# Mutating a minibinder against a Micromonosporaceae single-strand DNA-binding protein

The target is single-strand DNA-binding protein from Micromonosporaceae.

Target sequence: MFDTYVTIVGNVLSAPESRRTVRTGTAVTNFKVASTARRFDRATETWVDGDSLRVKVACWRRLGEHVATSVVQGDPVIVTGRLSTREYETEGGEKRISYELEAVAVGHDLARGTGRFARWRPAVTEMVEDGSEDEFVGGEATEALEEELGELVGV

Starting binder: ELRVPFEFDGDNVLVEAEYGDYELVVIFDKDDDFMLFVFDENGNEIDKDFTLRADHDKGELIVEEAQ

Structure prediction before any mutation:
């Protein structure tokens, strides 16, 4: 199973909608992003809209909560996430393909505007208490890799 | 096939369903632009597809395994 990660630069096409799942109370915020290329039309000597891409974006959990309070329709955004496709059938029986992006990160595109950043931090000191998360030292991951290589000795 | 009732509370609706051992979260609008997320019994998201369509007259989402 291979995940495909992409980065889309564009504008928020639809107002972000935030919901919570009933069973787990998990936040999800969804919106559409439009990315439209500009082409120079030599006949009119003007820039016109070229190819466009529309992607449905879902933002889960804390990312979703922050997007719901930070991003509005029209905003210039950069979205990075896992791309997948969905086949569906219209009422007329026509099969279509849509693109879904499960976001890993969403940010405002500062080439097209400015913003203020407020760092999210838990108020309690739980992160400080585990700030020396030395139990998960990169060495353990490396040792796991070395163990796999040791098993290949018999080759 | 699975039929799940829905009612719009704005432009979009989120519908949760169980299909066998899978938990589905479906988000769609009145233009039938669907998003589907599938979770296994441990809550891990998996890459499994389903065929989706909405019966807007009855207010039911129809879910079938993709074929």
């Amino acid at each position: 199973m291979f995940d495909t990660y992409v980065t889309i630069v564009g504008n928020v096409l639809s107002a972000p909608e935030s919901r919570r799942t009933v069973r787990t109370g998990t936040a999800v915020t969804n919106f559409k992003v439009a990315s439209t290329a500009r082409r120079f039309d030599r006949a009119t000597e003007t820039w016109v809209d070229g190819d466009s891409l529309r992607v449905k974006v879902a933002c889960w959990r804390r990312l979703g909560e922050h997007v719901a309070t930070s991003v509005v329709q029209g905003d210039p955004v950069i979205v990075t996430g896992r791309l997948s496709t969905r086949e569906y059938e219209t009422e007329g029986g026509e099969k279509r393909i849509s693109y879904e992006l499960e976001a890993v990160a969403v940010g405002h595109d500062l080439a097209r505007g400015t913003g203020r950043f407020a760092r999210w931090r838990p108020a309690v000191t739980e992160m400080v208490e585990d700030g020396s998360e030395d139990e998960f030292v990169g060495g353990e991951a490396t040792e796991a890799l070395e163990e796999e290589l040791g098993e290949l000795v018999g080759v | 096939e699975l039929r799940v009732p829905f009612e719009f509370d704005g432009d979009n609706v989120l519908v949760e369903a169980e299909y066998g051992d899978y938990e589905l979260v479906v988000i769609f609008d009145k233009d039938d632009d669907f998003m589907l997320f599938v979770f296994d019994e441990n809550g891990n998201e998996i890459d499994k597809d389903f065929t989706l369509r909405a019966d807007h007259d009855k207010g039911e989402l129809i879910v079938e395994e993709a074929q």

All structures and effects on binding described here are computed predictions, not measurements.

## Design 1: T51Y

Thr51 sits in the binder's fifth strand and has no lasting contact with the target. The T51Y variant is predicted to bind about as well as the starting design, which remains the baseline.

The tyrosine finds no partner either, although the backbone of neighbouring Phe50 gains a hydrogen bond to the target's Arg86. A larger side chain seems to offer little where it does not engage the target.

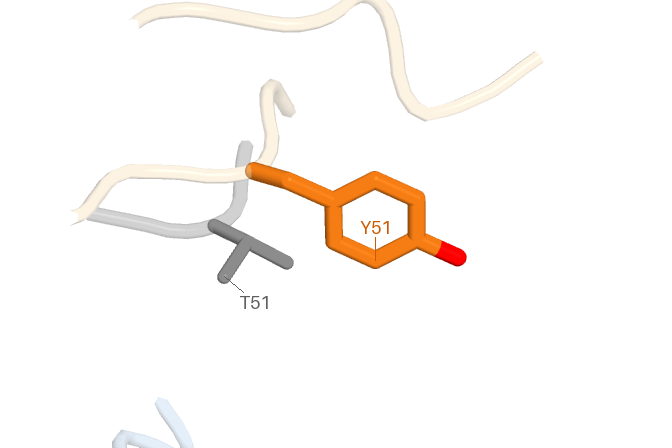
T51Y, with no target residue near enough to draw; in the close-ups the old side chain is gray, the new one orange and target residues blue. In every panel, a dashed line is a polar contact in that particular model; some don't hold up in repeat predictions, and the text doesn't count them.

## Design 2: D11H/F37M

The binder's Asp11, in a loop, lies near the like-charged Glu17 of the target. Phe37, in the fourth strand, rests against the target's Ala58, Trp60 and Glu102. My reading of the prediction is that D11H/F37M weakens binding, so the baseline stands.

The binder is no longer placed with confidence, leaving no new contacts to interpret. Removing a repulsion ought to help, so I suspect the exchange of a flat, rigid ring for flexible methionine, but the mutations are not separated here.

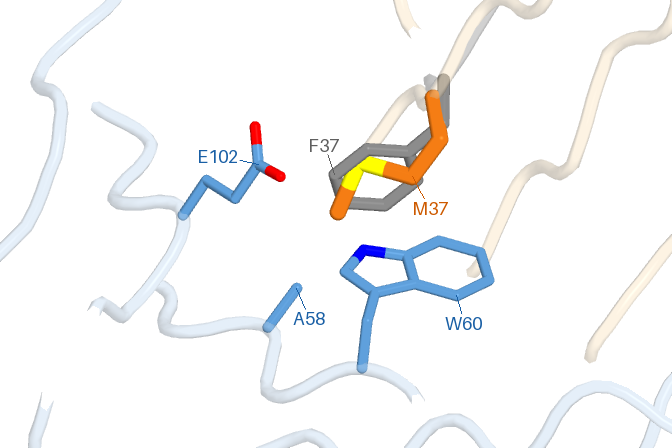
F37M with the target's Ala58, Trp60 and Glu102.

## Design 3: D33R/F34Y

Both positions are in the binder's fourth strand. Asp33 lies against the target's Lys32 and Lys56, forming a salt bridge with Lys32, while Phe34 hydrogen-bonds to Lys56 through its backbone. With D33R/F34Y, binding is expected to fall below the baseline, and neither mutation is kept.

No reliable arrangement of the complex emerges. Arginine brings a positive charge up against the lysines, a plausible cause, though the tyrosine may contribute.

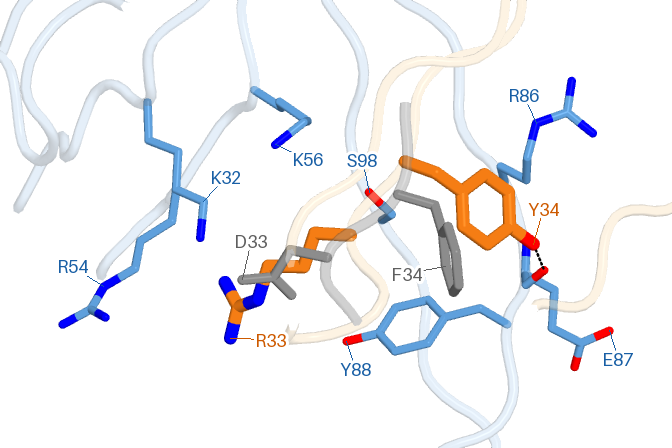
D33R/F34Y with nearby target residues, including Lys32, Lys56, Arg86 and Tyr88.

## Design 4: F37V/E45H

This design changes the binder's Phe37, over the Ala58 and Trp60 patch, together with Glu45, a loop residue that pairs with the target's Arg82 but also sits near its Glu102. The predicted result for F37V/E45H is a loss of binding relative to the baseline, which stays in place.

The binder's position is again uncertain. Valine is probably too short to cover what the ring covers, and histidine gives up the acid that pairs with Arg82. Either could matter.

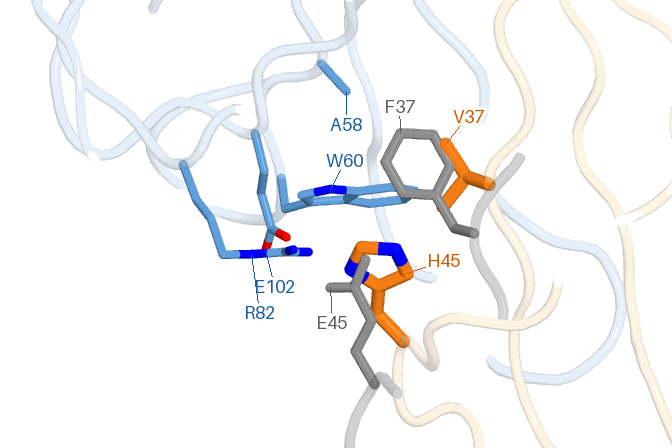
F37V/E45H with the target's Ala58, Trp60, Arg82 and Glu102.

## Design 5: E23H/D33E

Glu23, in the binder's third strand, forms a salt bridge with the target's Arg23, and the binder's Asp33 sits against Lys32 and Lys56. Introduced together, E23H/D33E improves predicted binding and becomes the baseline.

His23 lies against Arg23 in place of the salt bridge. Glu33 keeps the charge pair with Lys32 and the packing against Lys56, and adds a backbone hydrogen bond to Lys56 and contact with the target's Tyr88. The extra methylene may extend its reach while preserving a charge that suits the lysines, but I cannot divide the credit between the mutations.

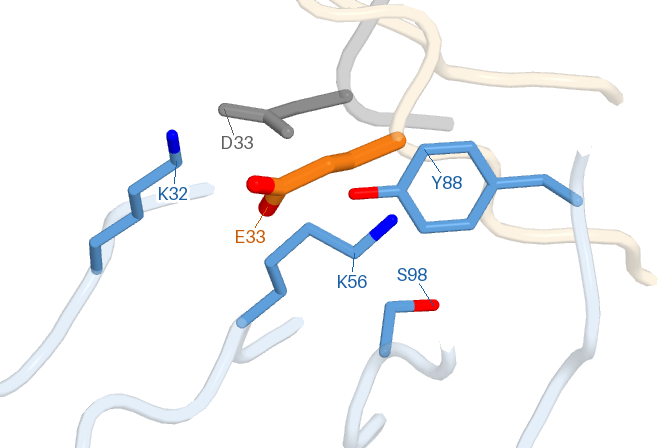
D33E with the target's Lys32, Lys56, Tyr88 and Ser98.

## Design 6: E33W/F39L

The binder's new Glu33 touches the target's Lys32, Lys56 and Tyr88, and Phe39, further along the same strand, leans on Trp60. E33W/F39L is predicted to lower affinity sharply, and the baseline keeps Glu33 and Phe39.

The prediction cannot settle on a binding mode. Tryptophan puts neutral bulk where an acid meets lysines, and leucine removes an aromatic partner of Trp60, so both ends of the strand may suffer.

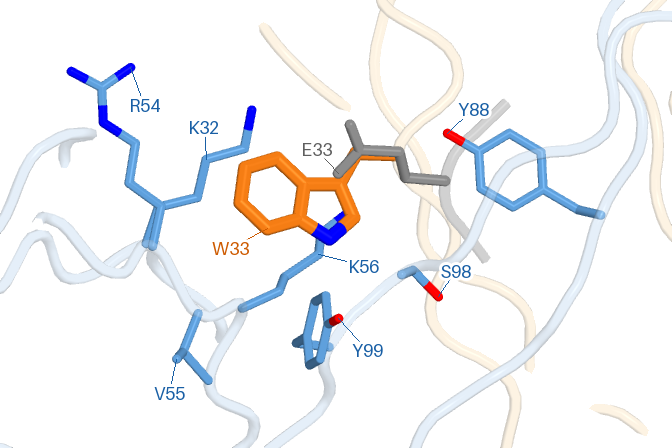
E33W with surrounding target residues, including Lys32, Lys56 and Tyr88.

## Design 7: N12S

Asn12 lies in the loop before the binder's second strand. In the baseline it hydrogen-bonds to the target's Arg19 and Asn30, with a backbone bond to Arg19 as well. The N12S variant is predicted to bind far better and is carried forward as the baseline.

Ser12 retains those interactions and adds hydrogen bonds to the target's Glu17, including one through the backbone. Nearby, the binder's Asp9 gains a salt bridge with Arg19. This mutation comes alone, so the gain belongs to it. I infer that the compact hydroxyl fits among these polar groups better than the longer amide, letting the loop seat more snugly.

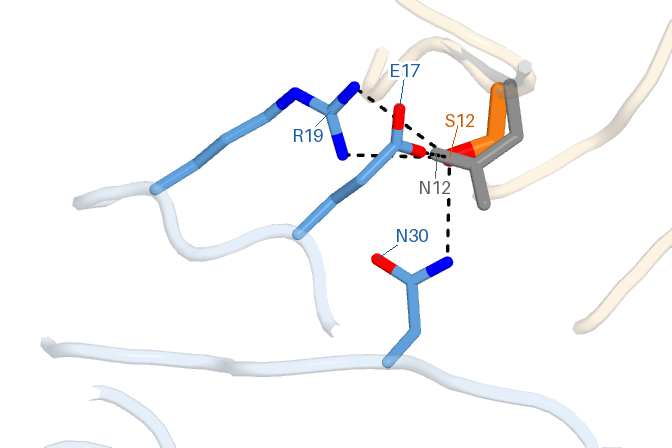
N12S with the target's Glu17, Arg19 and Asn30.

## Design 8: E45R

The binder's Glu45 is attracted to the target's Arg82 and sits close to the like-charged Glu102. Going by the prediction, E45R leaves binding about unchanged, and the baseline retains glutamate.

Arg45 reverses the arrangement, pairing with Glu102 while lying near Arg82. The binder's Asp47 takes up a salt bridge with Arg82, and its Glu33 gains contact with Ser98. With opposite target charges so close together, either sign apparently buys an attraction at the price of a repulsion.

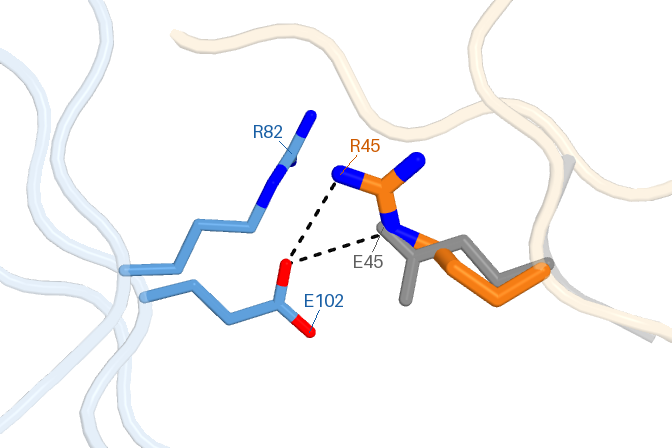
E45R with the target's Arg82 and Glu102.

## Design 9: F34Q/D49Y

The binder's Phe34 makes a backbone hydrogen bond to the target's Lys56, and Asp49, in a loop, forms a salt bridge with Arg86. Binding is expected to decrease with F34Q/D49Y, so the baseline is unchanged.

Gln34 loses the Lys56 bond, instead hydrogen-bonding to Arg86, lying against Arg86 and Tyr88, and bonding to Ser98 through the backbone. The binder's Asp32 and His56 also reach the target's Glu91. Tyr49, however, only grazes Arg86. The lost salt bridge may outweigh the additions, though the glutamine could itself be costly.

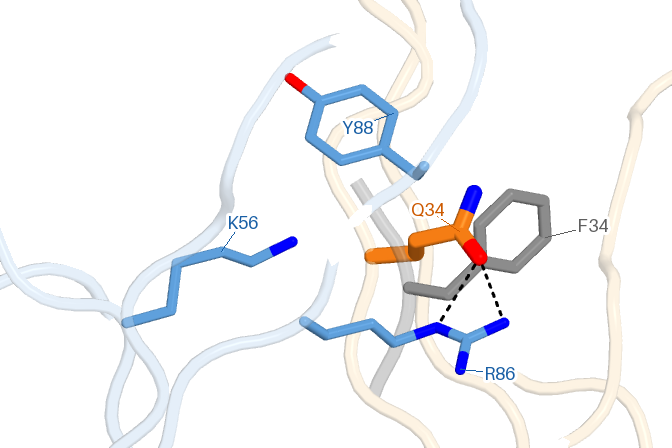
F34Q with the target's Lys56, Arg86 and Tyr88.

## Design 10: F37V/D49E

Here the binder's Phe37, over Ala58, Trp60 and Glu102, changes alongside Asp49, the partner of the target's Arg86. For F37V/D49E the computed result is a large loss of binding against the baseline, and both are discarded.

There is no trustworthy docked structure to inspect. D49E preserves the charge and F37V also appears in the weakened design 4, so I lean toward the valine as the cause, although a longer acid could be misplaced.

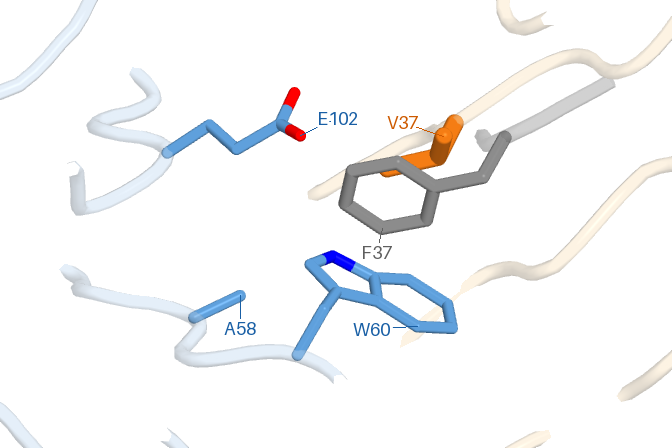
F37V with the target's Ala58, Trp60 and Glu102.

## Design 11: D29Q

Asp29, in the binder's third strand, forms a salt bridge with the target's Lys32. On its own, D29Q severely impairs predicted binding, and the baseline keeps the aspartate.

Gln29 merely brushes the target's Asn30, Lys32 and Lys56. Other binder residues pick up contacts: Asp31 pairs with Lys32, Val25 meets Thr21, and Asp32 bonds to the backbone of Glu91. These do not compensate, which suggests that the charge needs to be at this particular position and that a neutral amide cannot stand in for it.

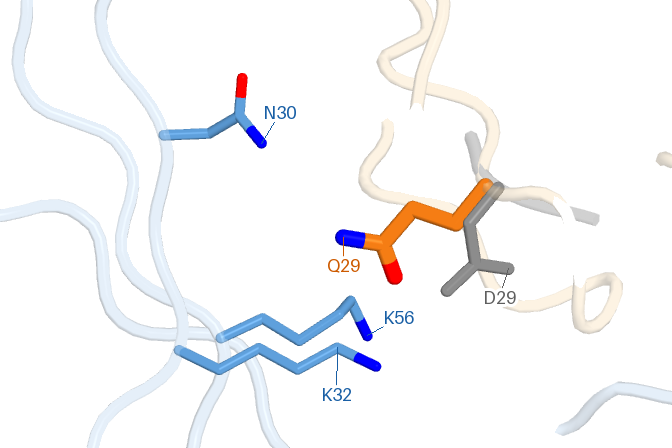
D29Q with the target's Asn30, Lys32 and Lys56.

## Design 12: E18I/I27V

Glu18, in the binder's second strand, pairs with the target's Arg23, while Ile27, in the third, rests on Asn30. E18I/I27V is predicted to lower affinity and does not replace the baseline.

Val27 still contacts Asn30, but Ile18 hardly reaches Arg23. The missing salt bridge is the more obvious explanation, especially as binder position 23 has already given up its acid, though thinner packing from valine may add to it.

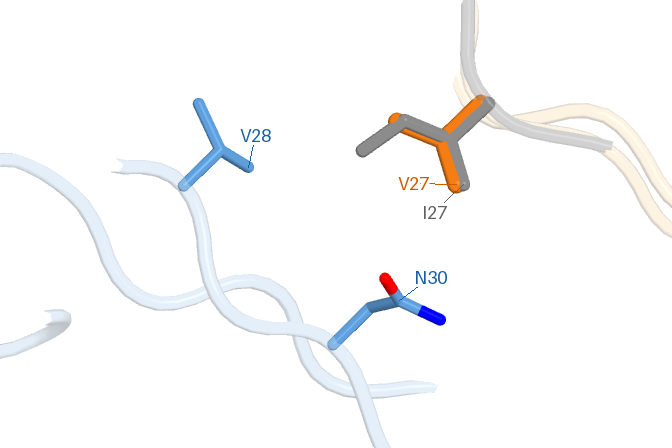
I27V with the target's Val28 and Asn30.

## Design 13: F37Y/F39S

The binder's Phe37 and Phe39 both lie against the target's Trp60, with Phe37 also covering Ala58 and Glu102. The F37Y/F39S variant is predicted to bind far worse than the baseline and is set aside.

Tyr37 holds on to Ala58 and Trp60 but loses Glu102, and Ser39 makes no persistent contact. Serine presumably leaves part of the tryptophan uncovered, while the tyrosine hydroxyl may shift the ring at 37. Their shares cannot be separated.

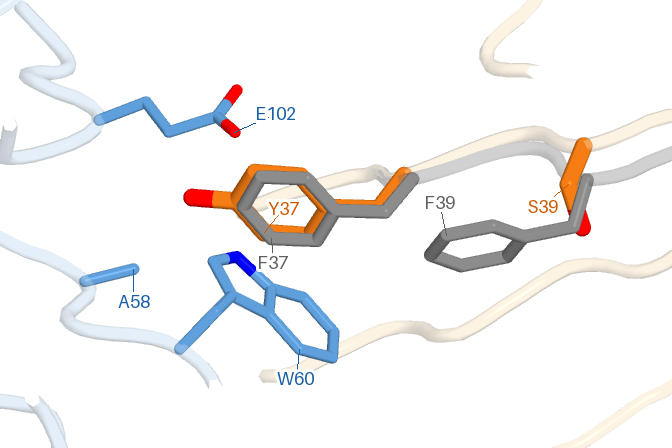
F37Y/F39S with the target's Ala58, Trp60 and Glu102.

## Design 14: L36F/E41G

Leu36, in the binder's fourth strand, lies along the target's Arg86, whereas Glu41 is in a loop with no regular target contact. With L36F/E41G, binding is expected to drop relative to the baseline, so neither is adopted.

Phe36 stays against Arg86 and adds backbone hydrogen bonds to Arg86 and Glu100. The binder's Asp47 pairs with Arg86, its Leu52 makes a main-chain bond with Glu89, and Gly41 stays clear of the target. These contacts do not explain the loss. Glycine might loosen the loop, but that is speculation.

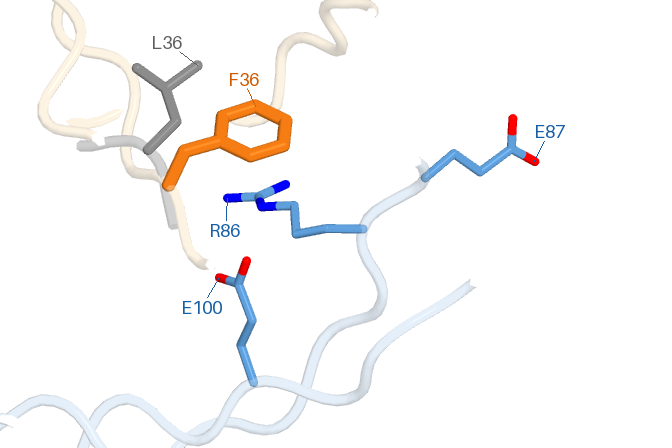
L36F with the target's Arg86, Glu87 and Glu100.

## Design 15: F37A

This time the binder's Phe37 changes alone, removing the ring that spans the target's Ala58, Trp60 and Glu102. I take from the prediction that F37A greatly weakens binding, and the baseline keeps phenylalanine.

Ala37 touches only Trp60. A methyl group presumably cannot fill the space over Ala58 or reach Glu102. This isolates the importance of Phe37 and makes it a credible contributor to the earlier losses with methionine, valine and tyrosine.

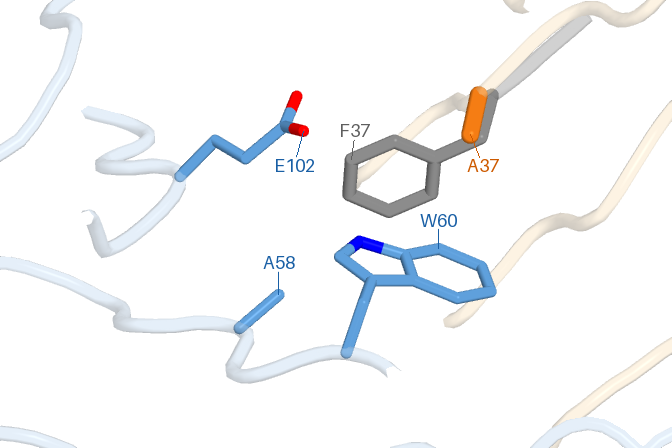
F37A with the target's Ala58, Trp60 and Glu102.

## Design 16: V25Q/F37Y

Val25, in the binder's third strand, contacts the target's Trp60, as does Phe37 from the adjacent strand. The modelled result for V25Q/F37Y is a steep loss of binding, leaving the baseline as it is.

The complex cannot be modelled with any assurance. Both mutations add polar groups to the nonpolar cluster around Trp60, where burying them without hydrogen-bond partners would be costly. Tyrosine again has a companion mutation, so its own effect remains unresolved.

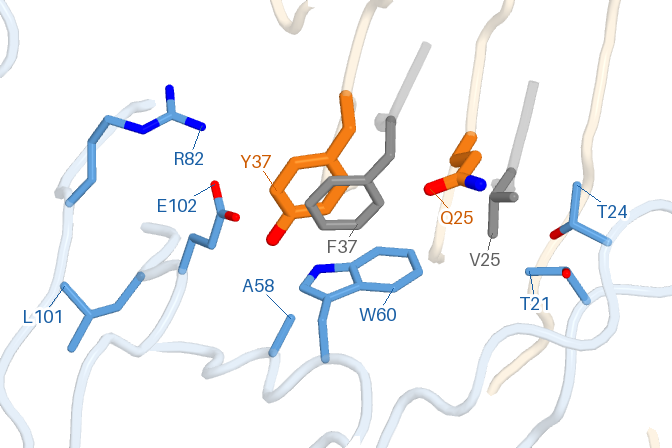
V25Q/F37Y with nearby target residues, including Thr21, Ala58, Trp60 and Glu102.

## Design 17: L2V/K30R

Leu2 is in the binder's first strand and Lys30 in the loop after its third, and neither has a sustained contact with the target. When introduced, L2V/K30R improves predicted binding and becomes the baseline.

Val2 and Arg30 make no lasting target contact either, so the interface does not account for the gain. An effect on the binder's own fold is possible, but neither mutation can be credited individually.

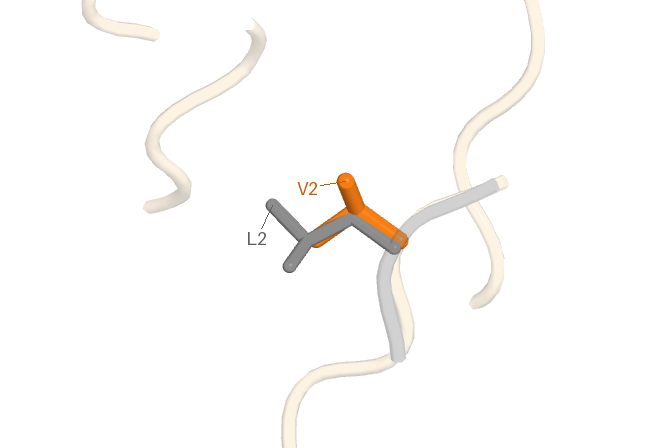
L2V, with no target residue close enough to be drawn.

## The final design

The best design overall is design 17, which carries L2V/N12S/E23H/K30R/D33E. It is predicted to bind far better than the start, with a confidently modelled interface.

Final binder: EVRVPFEFDGDSVLVEAEYGDYHLVVIFDRDDEFMLFVFDENGNEIDKDFTLRADHDKGELIVEEAQ

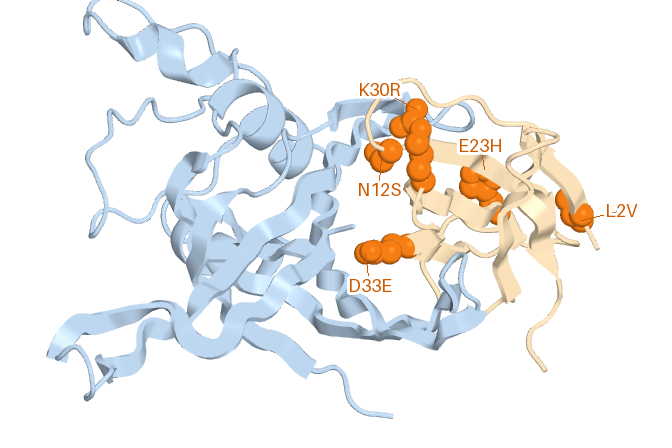
The whole final complex, with the target pale blue, the binder pale orange and side chains that differ from the start as orange spheres.

## What this target wants from a binder

The predictions favor nonpolar cover for the target's Trp60 and Ala58. The binder's Phe37 has the firmest support, with Val25 and Phe39 around Trp60 and Met35 lying across Lys56, Val57, Ala58 and Glu100. Designs that shrink positions 37 or 39, or add polarity at 25 or 37, all lose predicted binding, although only F37A is tested alone.

They also favor a small hydrogen-bonding residue at binder position 12, where serine engages the target's Glu17, Arg19 and Asn30, and an acid at 29, where aspartate pairs with Lys32. On the weaker evidence of paired mutations, they favor Glu18 and His23 against the target's Arg23, Asp49 against Arg86, and Glu33 beside Lys56 and Tyr88, although Glu33 no longer shows its Lys32 salt bridge in the final model. Binder position 45 accepts either charge, and 51 tolerates tyrosine without benefit.

The changes to avoid, by these predictions, are removing the acids at 18, 29 and 49, putting a positive or bulky residue at 33, and stripping the aromatic cover from Trp60. Extra contacts elsewhere are no assurance of a gain, since several designs acquire them and are still predicted to bind worse.